Residue Changes in a Minibinder Against an Archaeal Phosphatidylethanolamine-Binding Protein

The target is the phosphatidylethanolamine-binding protein from Candidatus Marsarchaeota group 2.

Target sequence: MCAEFKIWSDFEGRFPAKYTCDGENQSPPLQWSGAAECRSYALIVEDPDAPGGTFIHWVLYNIPAKVDRLPPNLPKTAELHGFGVQGVNDFNNLGYDGPCPPRGHGDHRYYFRLYALKEETNYPPRLTAERLKESIKGLVISQTEFIAKYSRK

Binder, starting design: MSKEIKEHLKEVKKQLRQAKKNGASKKEIKKILYKAHFKAARLDNGSTEGEEALEKIEKEFLA

In silico complex, binder last:
């Protein structure tokens, strides 16, 4: 029986402050398993609950097929040695920026979506999520997601 | 209120005026404000003064 494609972090349910604007704003560690016959991965982290529509918190792609985990606190640079390249999030920054929902607005859901792709990719860094999604549309063989919530009172 | 928060709020008002002048949609305005909240939260460093001021700007701008 093939293993189910899944992704997880070192926490469940709610973000620890260190991965948010209320702490150090570090990227969380991620780990995944169960993607058969993939040649690369792409990761997009998005908040569909943002007031202006879906807000992109992290774009990471050209991830080698042999990679099955990311350490915490990845640098906010265009290129990540061994892990691929980063795109521009909706804060107009490279890499990860964490949850920061306005106070009193309740929980926002943050989706860490990992796409398994049938080809190696060598796209340039600094793509937006929109451009990345367009580029990989025909390459996705499976996907998985990890969902976490955050609110500020 | 700190000098850094005051400067941030001034820049946000400038961004909002320019966006409105350029015909920005309501969604785009909300995204500007959403980004502004991130920086205000970090500049407040445990206070809520910057975020509260920003909320007032949002209400007045979108009224």
């Amino acid at each position: 029986m093939c293993a189910e494609f899944k992704i997880w972090s070192d926490f469940e349910g709610r973000f620890p402050a260190k991965y948010t604007c209320d702490g150090e704003n570090q990227s969380p560690p991620l780990q995944w398993s169960g993607a058969a016959e993939c040649r690369s991965y792409a990761l997009i982290v998005e908040d569909p609950d943002a007031p202006g529509g879906t807000f992109i918190h992290w774009v990471l792609y050209n991830i080698p097929a042999k990679v099955d985990r990311l350490p915490p606190n990845l640098p906010k640079t265009a290129e990540l040695h061994g892990f691929g390249v980063q795109g521009v999030n909706d804060f107009n920054n490279l890499g990860y920026d964490g949850p920061c929902p306005p106070r009193g607005h309740g929980d926002h859901r943050y989706y860490f979506r990992l796409y398994a792709l049938k080809e190696e990719t060598n796209y340039p860094p600094r793509l937006t999520a929109e451009r990345l999604k367009e580029s990989i549309k025909g390459l996705v063989i499976s996907q998985t997601e990890f969902i976490a919530k955050y609110s500020r009172k | 209120m700190s000098k850094e928060i005051k400067e941030h709020l001034k820049e946000v008002k400038k961004q909002l005026r320019q966006a409105k002048k350029n015909g920005a949609s309501k969604k785009e305005i909300k995204k500007i404000l959403y980004k502004a909240h991130f920086k205000a939260a970090r500049l407040d460093n445990g206070s809520t003064e910057g975020e509260e001021a920003l909320e007032k700007i949002e209400k007045e701008f979108l009224a």

The structures below and every verdict on binding come from computation; nothing was measured.

The first candidate carries two changes, Lys31Arg and Ser47Asp. In the starting design, the binder's Lys31, on helix 2, packs on the target's Phe55, hydrogen-bonds to the backbone of Thr54 and forms a salt bridge with Asp90. Ser47, in the loop before helix 3, only grazes the target's Arg103. Model output for Lys31Arg with Ser47Asp: improved binding to the target. Arg31 keeps all of Lys31's contacts and adds packing on Gly52, while Asp47 still only grazes Arg103. The larger arginine head group may serve this site better, but the two changes came together. Both are carried forward into the new parent.

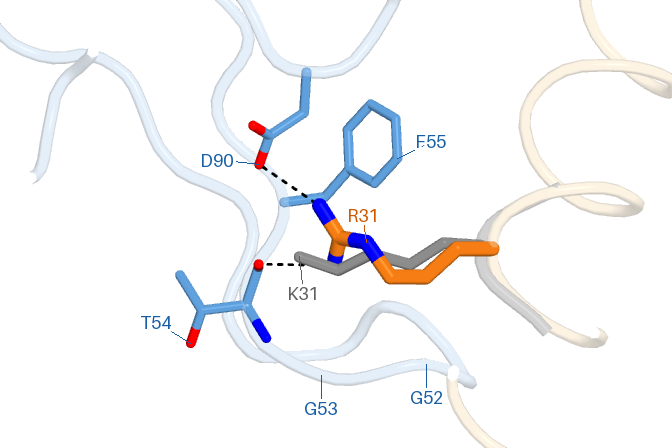
Lys31Arg, with the old side chain in gray, the new one in orange and the target's Gly52, Gly53, Thr54, Phe55 and Asp90 in blue. Here and below, any dashes link polar atoms that lie close in one sampled model; the description keeps to bonds found in a majority of the models.

The next candidate makes one change, Phe38Leu. The binder's Phe38, on helix 2, packs on the target's Cys21, Asn25, Phe91, Asp97 and Cys100. With Phe38Leu, the predicted association of this binder with the target seems to deteriorate, and the parent stands. Leu38 packs on Phe55, Phe91 and Cys100 but no longer on Cys21, Asn25 or Asp97. Leucine is greasy too, but it is smaller and lacks an aromatic ring, which probably leaves this broad contact underfilled.

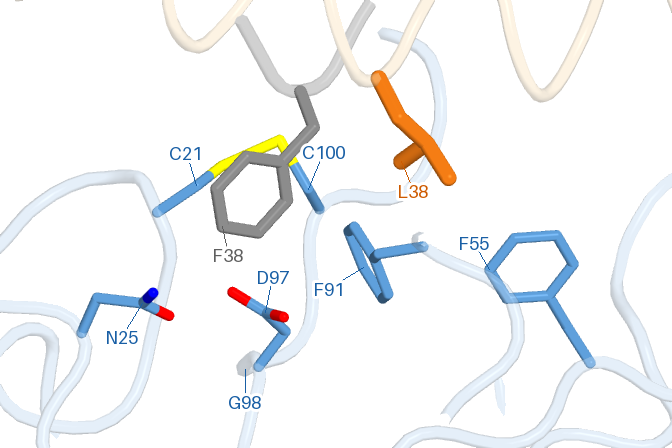
Phe38Leu beside the target's Cys21, Asn25, Phe55, Phe91, Asp97, Gly98 and Cys100.

Ala41Trp and Thr48Gln are tried together. The binder's Ala41, on helix 2, lightly touches the target's Cys21, Cys100 and Arg152; Thr48, on helix 3, packs on Arg103. Set against the parent, the pair is predicted to bind far worse, so neither change is kept. Trp41 does gain contacts, with Cys21, Asn25 and Cys100, but Tyr34 loses its contacts with Asp47 and His108, and Gln48 only grazes Arg103. A likely reading is that the bulky tryptophan crowds a spot that suits alanine, though the share of Thr48Gln is unknown.

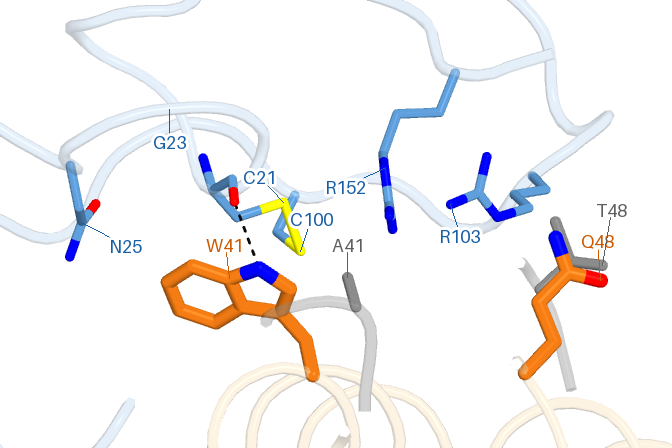
Ala41Trp and Thr48Gln with the target's Cys21, Gly23, Asn25, Cys100, Arg103 and Arg152.

Another candidate combines Phe38Arg with Glu51Gln. Phe38 makes the broad nonpolar contact already described, and the binder's Glu51, on helix 3, packs on the target's Arg103 and forms salt bridges with Arg103 and Arg152. Model output for Phe38Arg with Glu51Gln: strongly impaired binding to the target. The parent is unchanged. The model does not settle on a placement for this variant, so its new contacts cannot be read. One change puts a charge where an aromatic ring sat and the other removes the charge that faces two arginines; either could plausibly hurt, and this candidate cannot separate them.

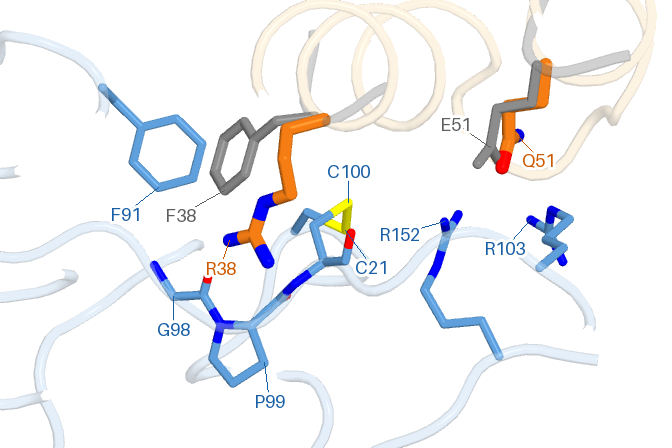
Phe38Arg and Glu51Gln, laid onto the earlier design's pose, near the target's Cys21, Phe91, Gly98, Pro99, Cys100, Arg103 and Arg152.

Gln18Glu comes next, on helix 1, where the binder's Gln18 has no steady contact with the target. With Gln18Glu, the predicted association seems to hold at about the same level, and the parent is kept. Glu18 touches nothing on the target either, so the added charge probably sits too far from the interface to matter.

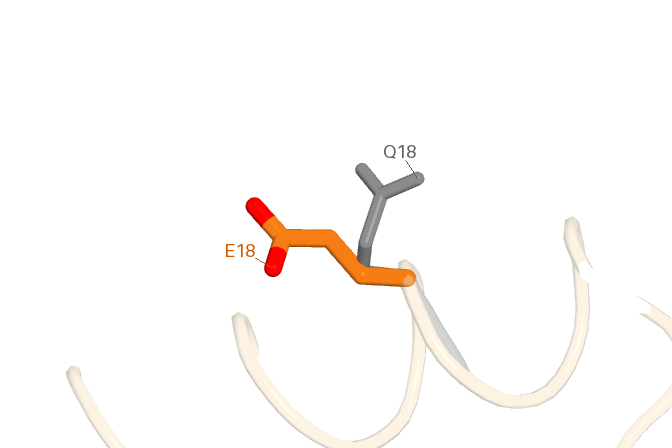
Gln18Glu, with no target residue close enough to be drawn.

His37Tyr and Phe38Leu are paired in the following candidate. The binder's His37, on helix 2, packs on the target's Pro102, next to the broad contact of Phe38. Compared with the parent, the pair is predicted to be far worse, and it is dropped. Tyr37 has no steady contact with the target, and Leu38 again reaches only Phe55, Phe91 and Cys100. Phe38Leu alone gave a smaller predicted loss, so the bulkier Tyr37 probably adds harm in this pairing.

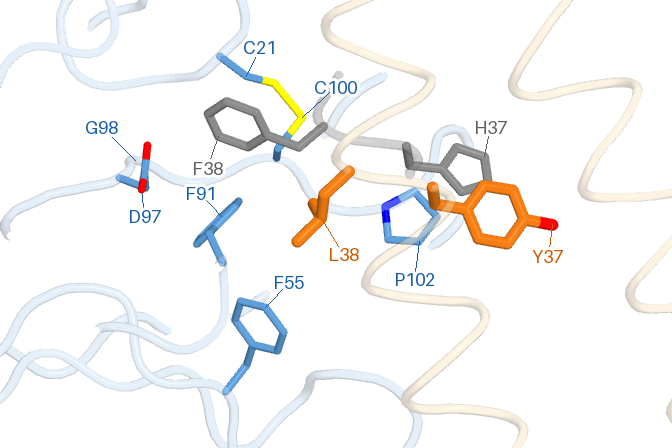
His37Tyr and Phe38Leu with the target's Cys21, Phe55, Phe91, Asp97, Gly98, Cys100 and Pro102.

Tyr34Phe and Phe38Ser are then made together. The binder's Tyr34, on helix 2, hydrogen-bonds to the target's Asp47 and packs on Ala50, Pro51, Phe55, Pro102 and His108. Model output for Tyr34Phe with Phe38Ser: binding to the target impaired by a wide margin. The parent remains. Phe34 keeps the packing but, without a hydroxyl, loses the bond to Asp47. Ser38 packs only on Phe91 and hydrogen-bonds to the backbone of Cys100. Serine is small and polar, likely a poor substitute for a ring here, but the cost of each change is not isolated.

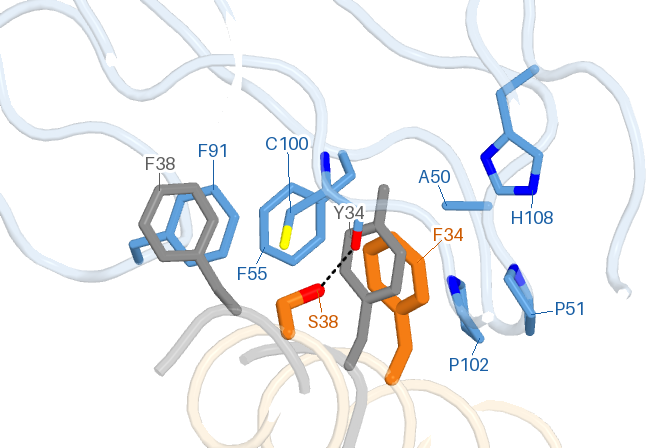
Tyr34Phe and Phe38Ser beside the target's Ala50, Pro51, Phe55, Phe91, Cys100, Pro102 and His108.

The next pair is Lys27Tyr and Lys35Ser, both on helix 2. The binder's Lys27 packs on the target's Gly52, and Lys35 packs on Phe55 and Phe91. With both changes, predicted association seems to hold about level with the parent, which is retained. Tyr27 packs on Gly52 and Gly53, whereas Ser35 only brushes the two phenylalanines. Small gains and losses may cancel, or neither lysine may matter much; the pair cannot say which.

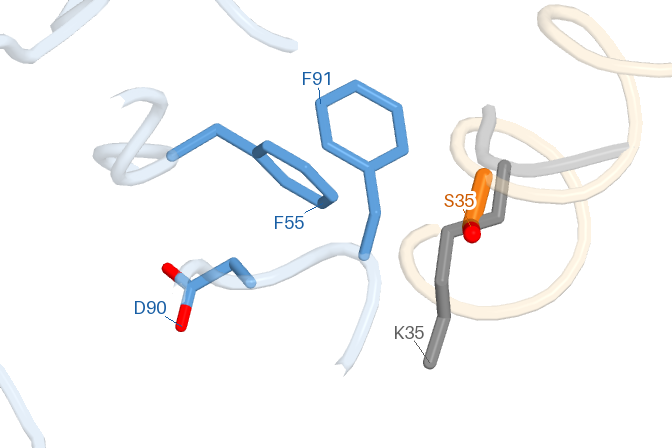
Lys35Ser with the target's Phe55, Asp90 and Phe91.

Tyr34Trp changes the same tyrosine on its own, with its bond to the target's Asp47 and its packing on Ala50, Pro51, Phe55, Pro102 and His108. Measured against the parent, it is predicted to be far worse and goes no further. Trp34 still packs on Ala50, Phe55, Pro102 and His108 and adds Pro101, but it loses Pro51 and the hydrogen bond to Asp47. Aromatic bulk alone thus seems insufficient; the tyrosine's hydroxyl and its size probably both count.

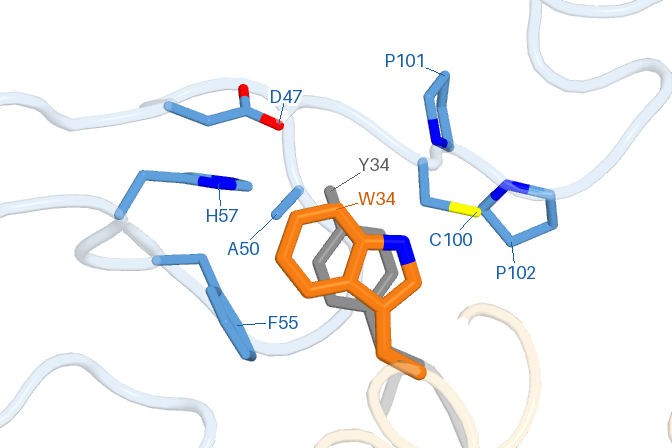
Tyr34Trp near the target's Asp47, Ala50, Phe55, His57, Cys100, Pro101 and Pro102.

Arg31Val returns to the first position changed, where the parent's Arg31 packs on the target's Gly52 and Phe55, hydrogen-bonds to the backbone of Thr54 and forms a salt bridge with Asp90. Model output for Arg31Val: impaired binding to the target. Arg31 stays in the parent. Val31 merely skims Gly52 and Phe55, though the binder's Lys35 gains a hydrogen bond to the backbone of Asp90. Valine is short and uncharged, so it cannot replace the salt bridge, which likely explains the loss.

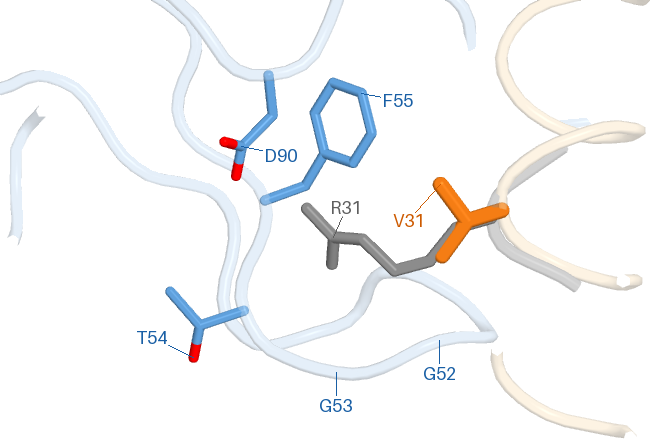
Arg31Val with the target's Gly52, Gly53, Thr54, Phe55 and Asp90.

His37Phe is combined with Glu51Tyr. The binder's His37 packs on the target's Pro102, and Glu51 packs on Arg103 and pairs its charge with Arg103 and Arg152. With these two changes, predicted association seems to deteriorate badly, and the parent is kept. Phe37 only skims Cys100. Tyr51 packs on both arginines and hydrogen-bonds to Arg152 and to the backbone of Arg103, yet it has no negative charge. Losing the salt bridges is a plausible cause, but Phe37 may share the blame.

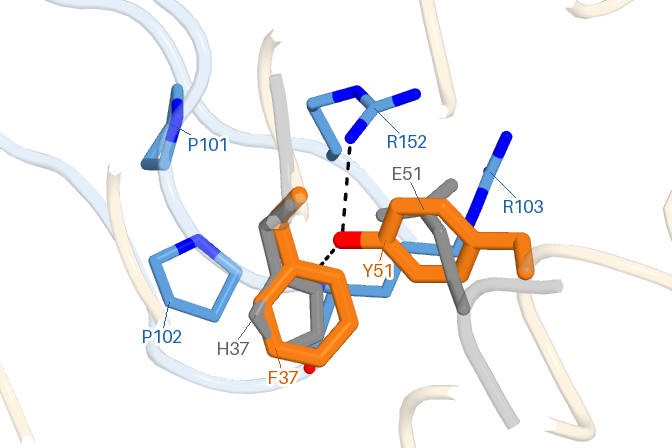
His37Phe and Glu51Tyr with the target's Pro101, Pro102, Arg103 and Arg152.

Asp47Gln tests the loop residue that arrived with Arg31. The binder's Asp47 makes only slight contact with the target's Arg103. Against the parent, Asp47Gln is predicted to be about equivalent, and it is not carried forward. Gln47 makes the same slight contact, so the charge at this edge position seems to matter little.

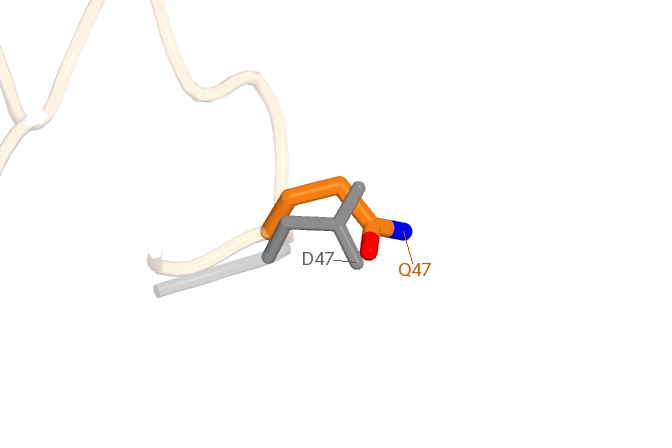
Asp47Gln, with no target residue close enough to be drawn.

Arg42Tyr alters the lower part of helix 2, where the binder's Arg42 packs on the target's Cys21 and hydrogen-bonds to the backbone of Cys21 and Gly23. Model output for Arg42Tyr: severely impaired binding to the target. Arg42 is kept. Tyr42 finds no steady contact there, and the hydrogen bonds to the loop are gone, which probably accounts for much of the loss.

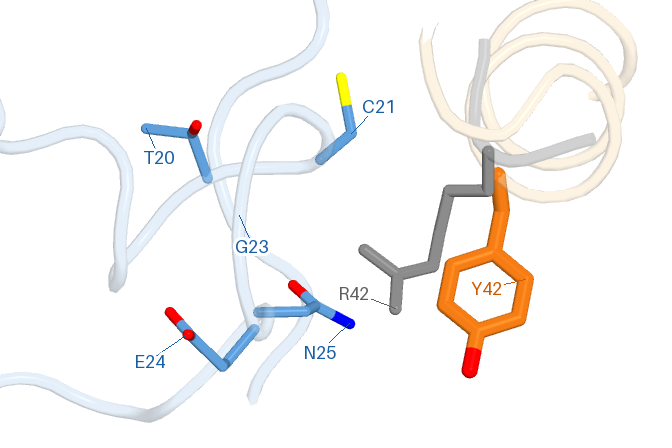
Arg42Tyr beside the target's Thr20, Cys21, Gly23, Glu24 and Asn25.

His37Phe and Phe38Leu make up the next candidate, replacing the histidine that packs on the target's Pro102 and the phenylalanine that spans Cys21, Asn25, Phe91, Asp97 and Cys100. With this pair, the predicted association seems to deteriorate greatly, and the parent stands. Phe37 packs on Pro101 and Pro102, more than His37 did, while Leu38 shows its usual reduced set. Tyr34 also loses Asp47 and His108. The contacts at position 37 do not explain why the pair fares worse than Phe38Leu alone.

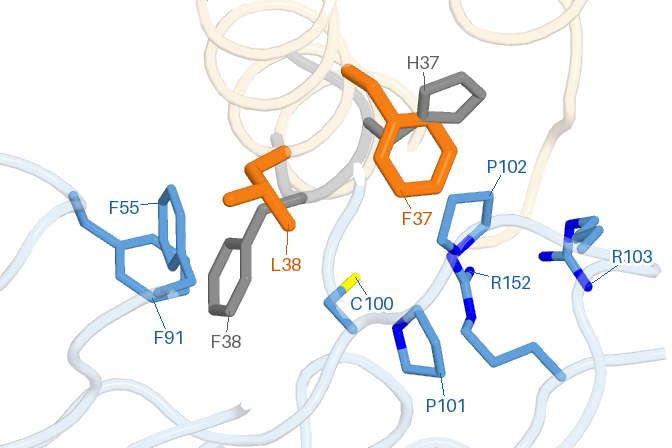
His37Phe and Phe38Leu with the target's Phe55, Phe91, Cys100, Pro101, Pro102, Arg103 and Arg152.

Phe38Glu puts an acid in place of the same binder phenylalanine, whose neighbors on the target include Asp97. Next to the parent, it is predicted to be far worse, and it is set aside. Glu38 packs only on Phe91 and Cys100 and lies close to Asp97, a like charge. Repulsion and the loss of nonpolar surface are the likely causes; a new salt bridge between the binder's Arg42 and Asp97 evidently does not make up for them.

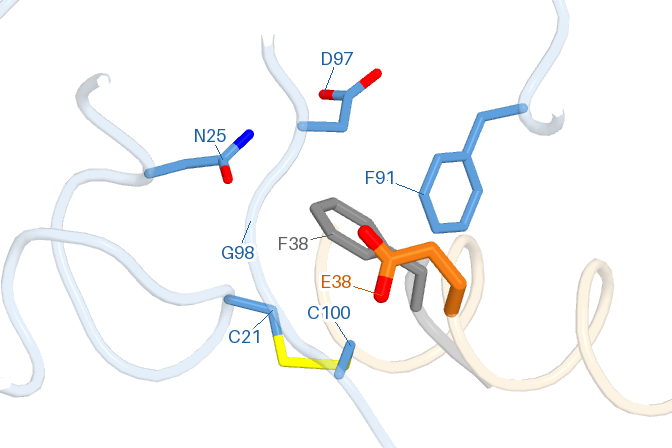
Phe38Glu near the target's Cys21, Asn25, Phe91, Asp97, Gly98 and Cys100.

Lys35Ala revisits the helix 2 lysine that packs on the target's Phe55 and Phe91. Model output for Lys35Ala: improved binding to the target. The change is carried forward, so the parent now holds Arg31, Ala35 and Asp47. Ala35 packs on Phe91 alone, and the binder's Phe38 gains packing on Gly98 while Lys27 loses Gly52. The contact tally hardly explains the gain; perhaps a small nonpolar residue simply suits a place beside Phe91 better than a charged one.

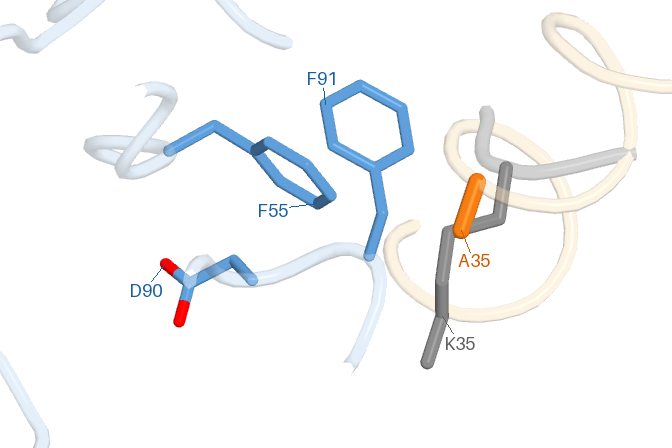
Lys35Ala with the target's Phe55, Asp90 and Phe91.

Arg42Pro replaces the binder arginine that hydrogen-bonds to the backbone of the target's Cys21 and Gly23. With Arg42Pro, predicted association seems to deteriorate sharply, and the parent is unchanged. Pro42 barely meets Cys21 and cannot supply the lost hydrogen bonds. Proline also fits poorly within a helix, which may add to the damage.

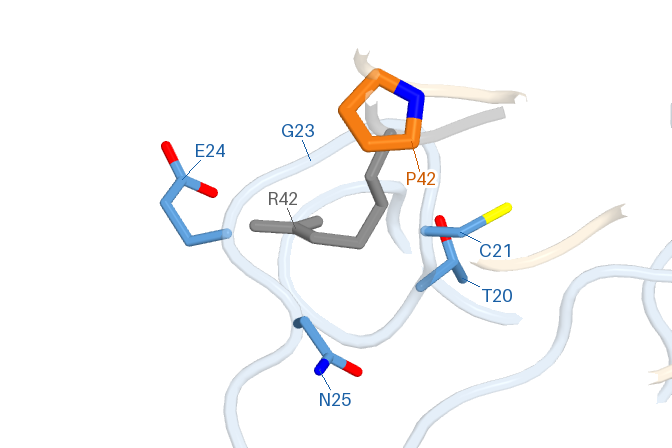
Arg42Pro beside the target's Thr20, Cys21, Gly23, Glu24 and Asn25.

His37Tyr and Phe38Leu are paired again, now on the parent with Ala35. There His37 packs on the target's Pro102, and Phe38 covers Cys21, Asn25, Phe91, Asp97, Gly98 and Cys100. Relative to this parent, the pair is again predicted to be far worse and is not kept. The model gives no dependable placement, so the new contacts stay unknown. The likeliest reason is still the loss of the phenylalanine's ring, with the tyrosine possibly adding to it.

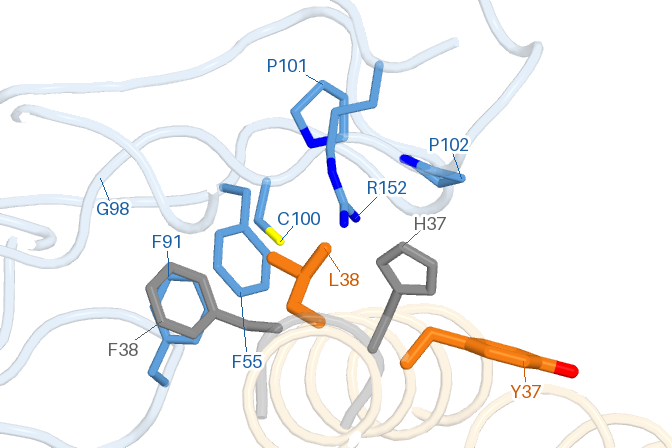
His37Tyr and Phe38Leu near the target's Phe55, Phe91, Gly98, Cys100, Pro101, Pro102 and Arg152.

The overall best is therefore the parent with Lys31Arg, Lys35Ala and Ser47Asp, predicted to bind better than the starting design.

Final design: MSKEIKEHLKEVKKQLRQAKKNGASKKEIKRILYAAHFKAARLDNGDTEGEEALEKIEKEFLA

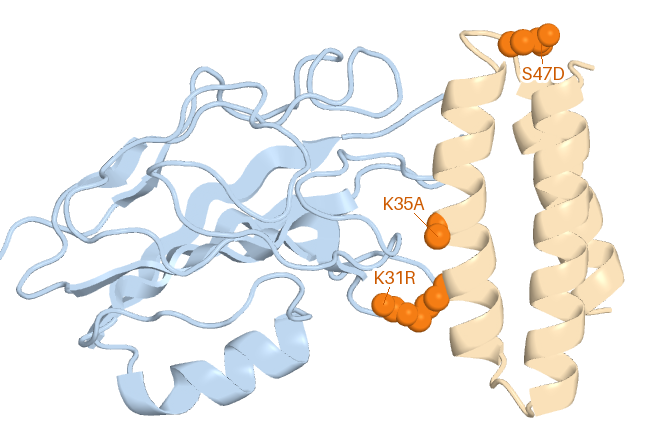
The whole final complex, with the target in pale blue, the binder in pale orange and the side chains that differ from the start as orange spheres.

The predictions favor a binder whose second helix carries most of the interface. Position 38 needs phenylalanine, to cover the target's Cys21, Phe91 and Cys100; leucine alone costs something and glutamate far more, while arginine and serine did badly only in company with other changes. Position 34 favors tyrosine, which joins packing to a hydrogen bond with the target's Asp47; tryptophan fails there in prediction, and phenylalanine was never tested alone. Position 42 wants arginine, to bond with the backbone of the loop at Cys21 and Gly23. Position 31 wants a long, positive side chain facing Asp90. Arginine may improve on lysine, but that gain came alongside Ser47Asp.

Position 35 favors a small residue, with alanine the clearest case. More tentatively, since each was tested only in combination, the predictions support keeping glutamate at 51 opposite Arg103 and Arg152, histidine at 37 beside Pro102, and small alanine at 41. Positions 18 and 47 tolerate the polar swaps tried there. What to avoid is negative charge near Asp97, the loss of the aromatic ring at 38, and proline within helix 2. New contacts are no guarantee either: the tryptophans at 34 and 41 both gained some, in candidates predicted to be far worse.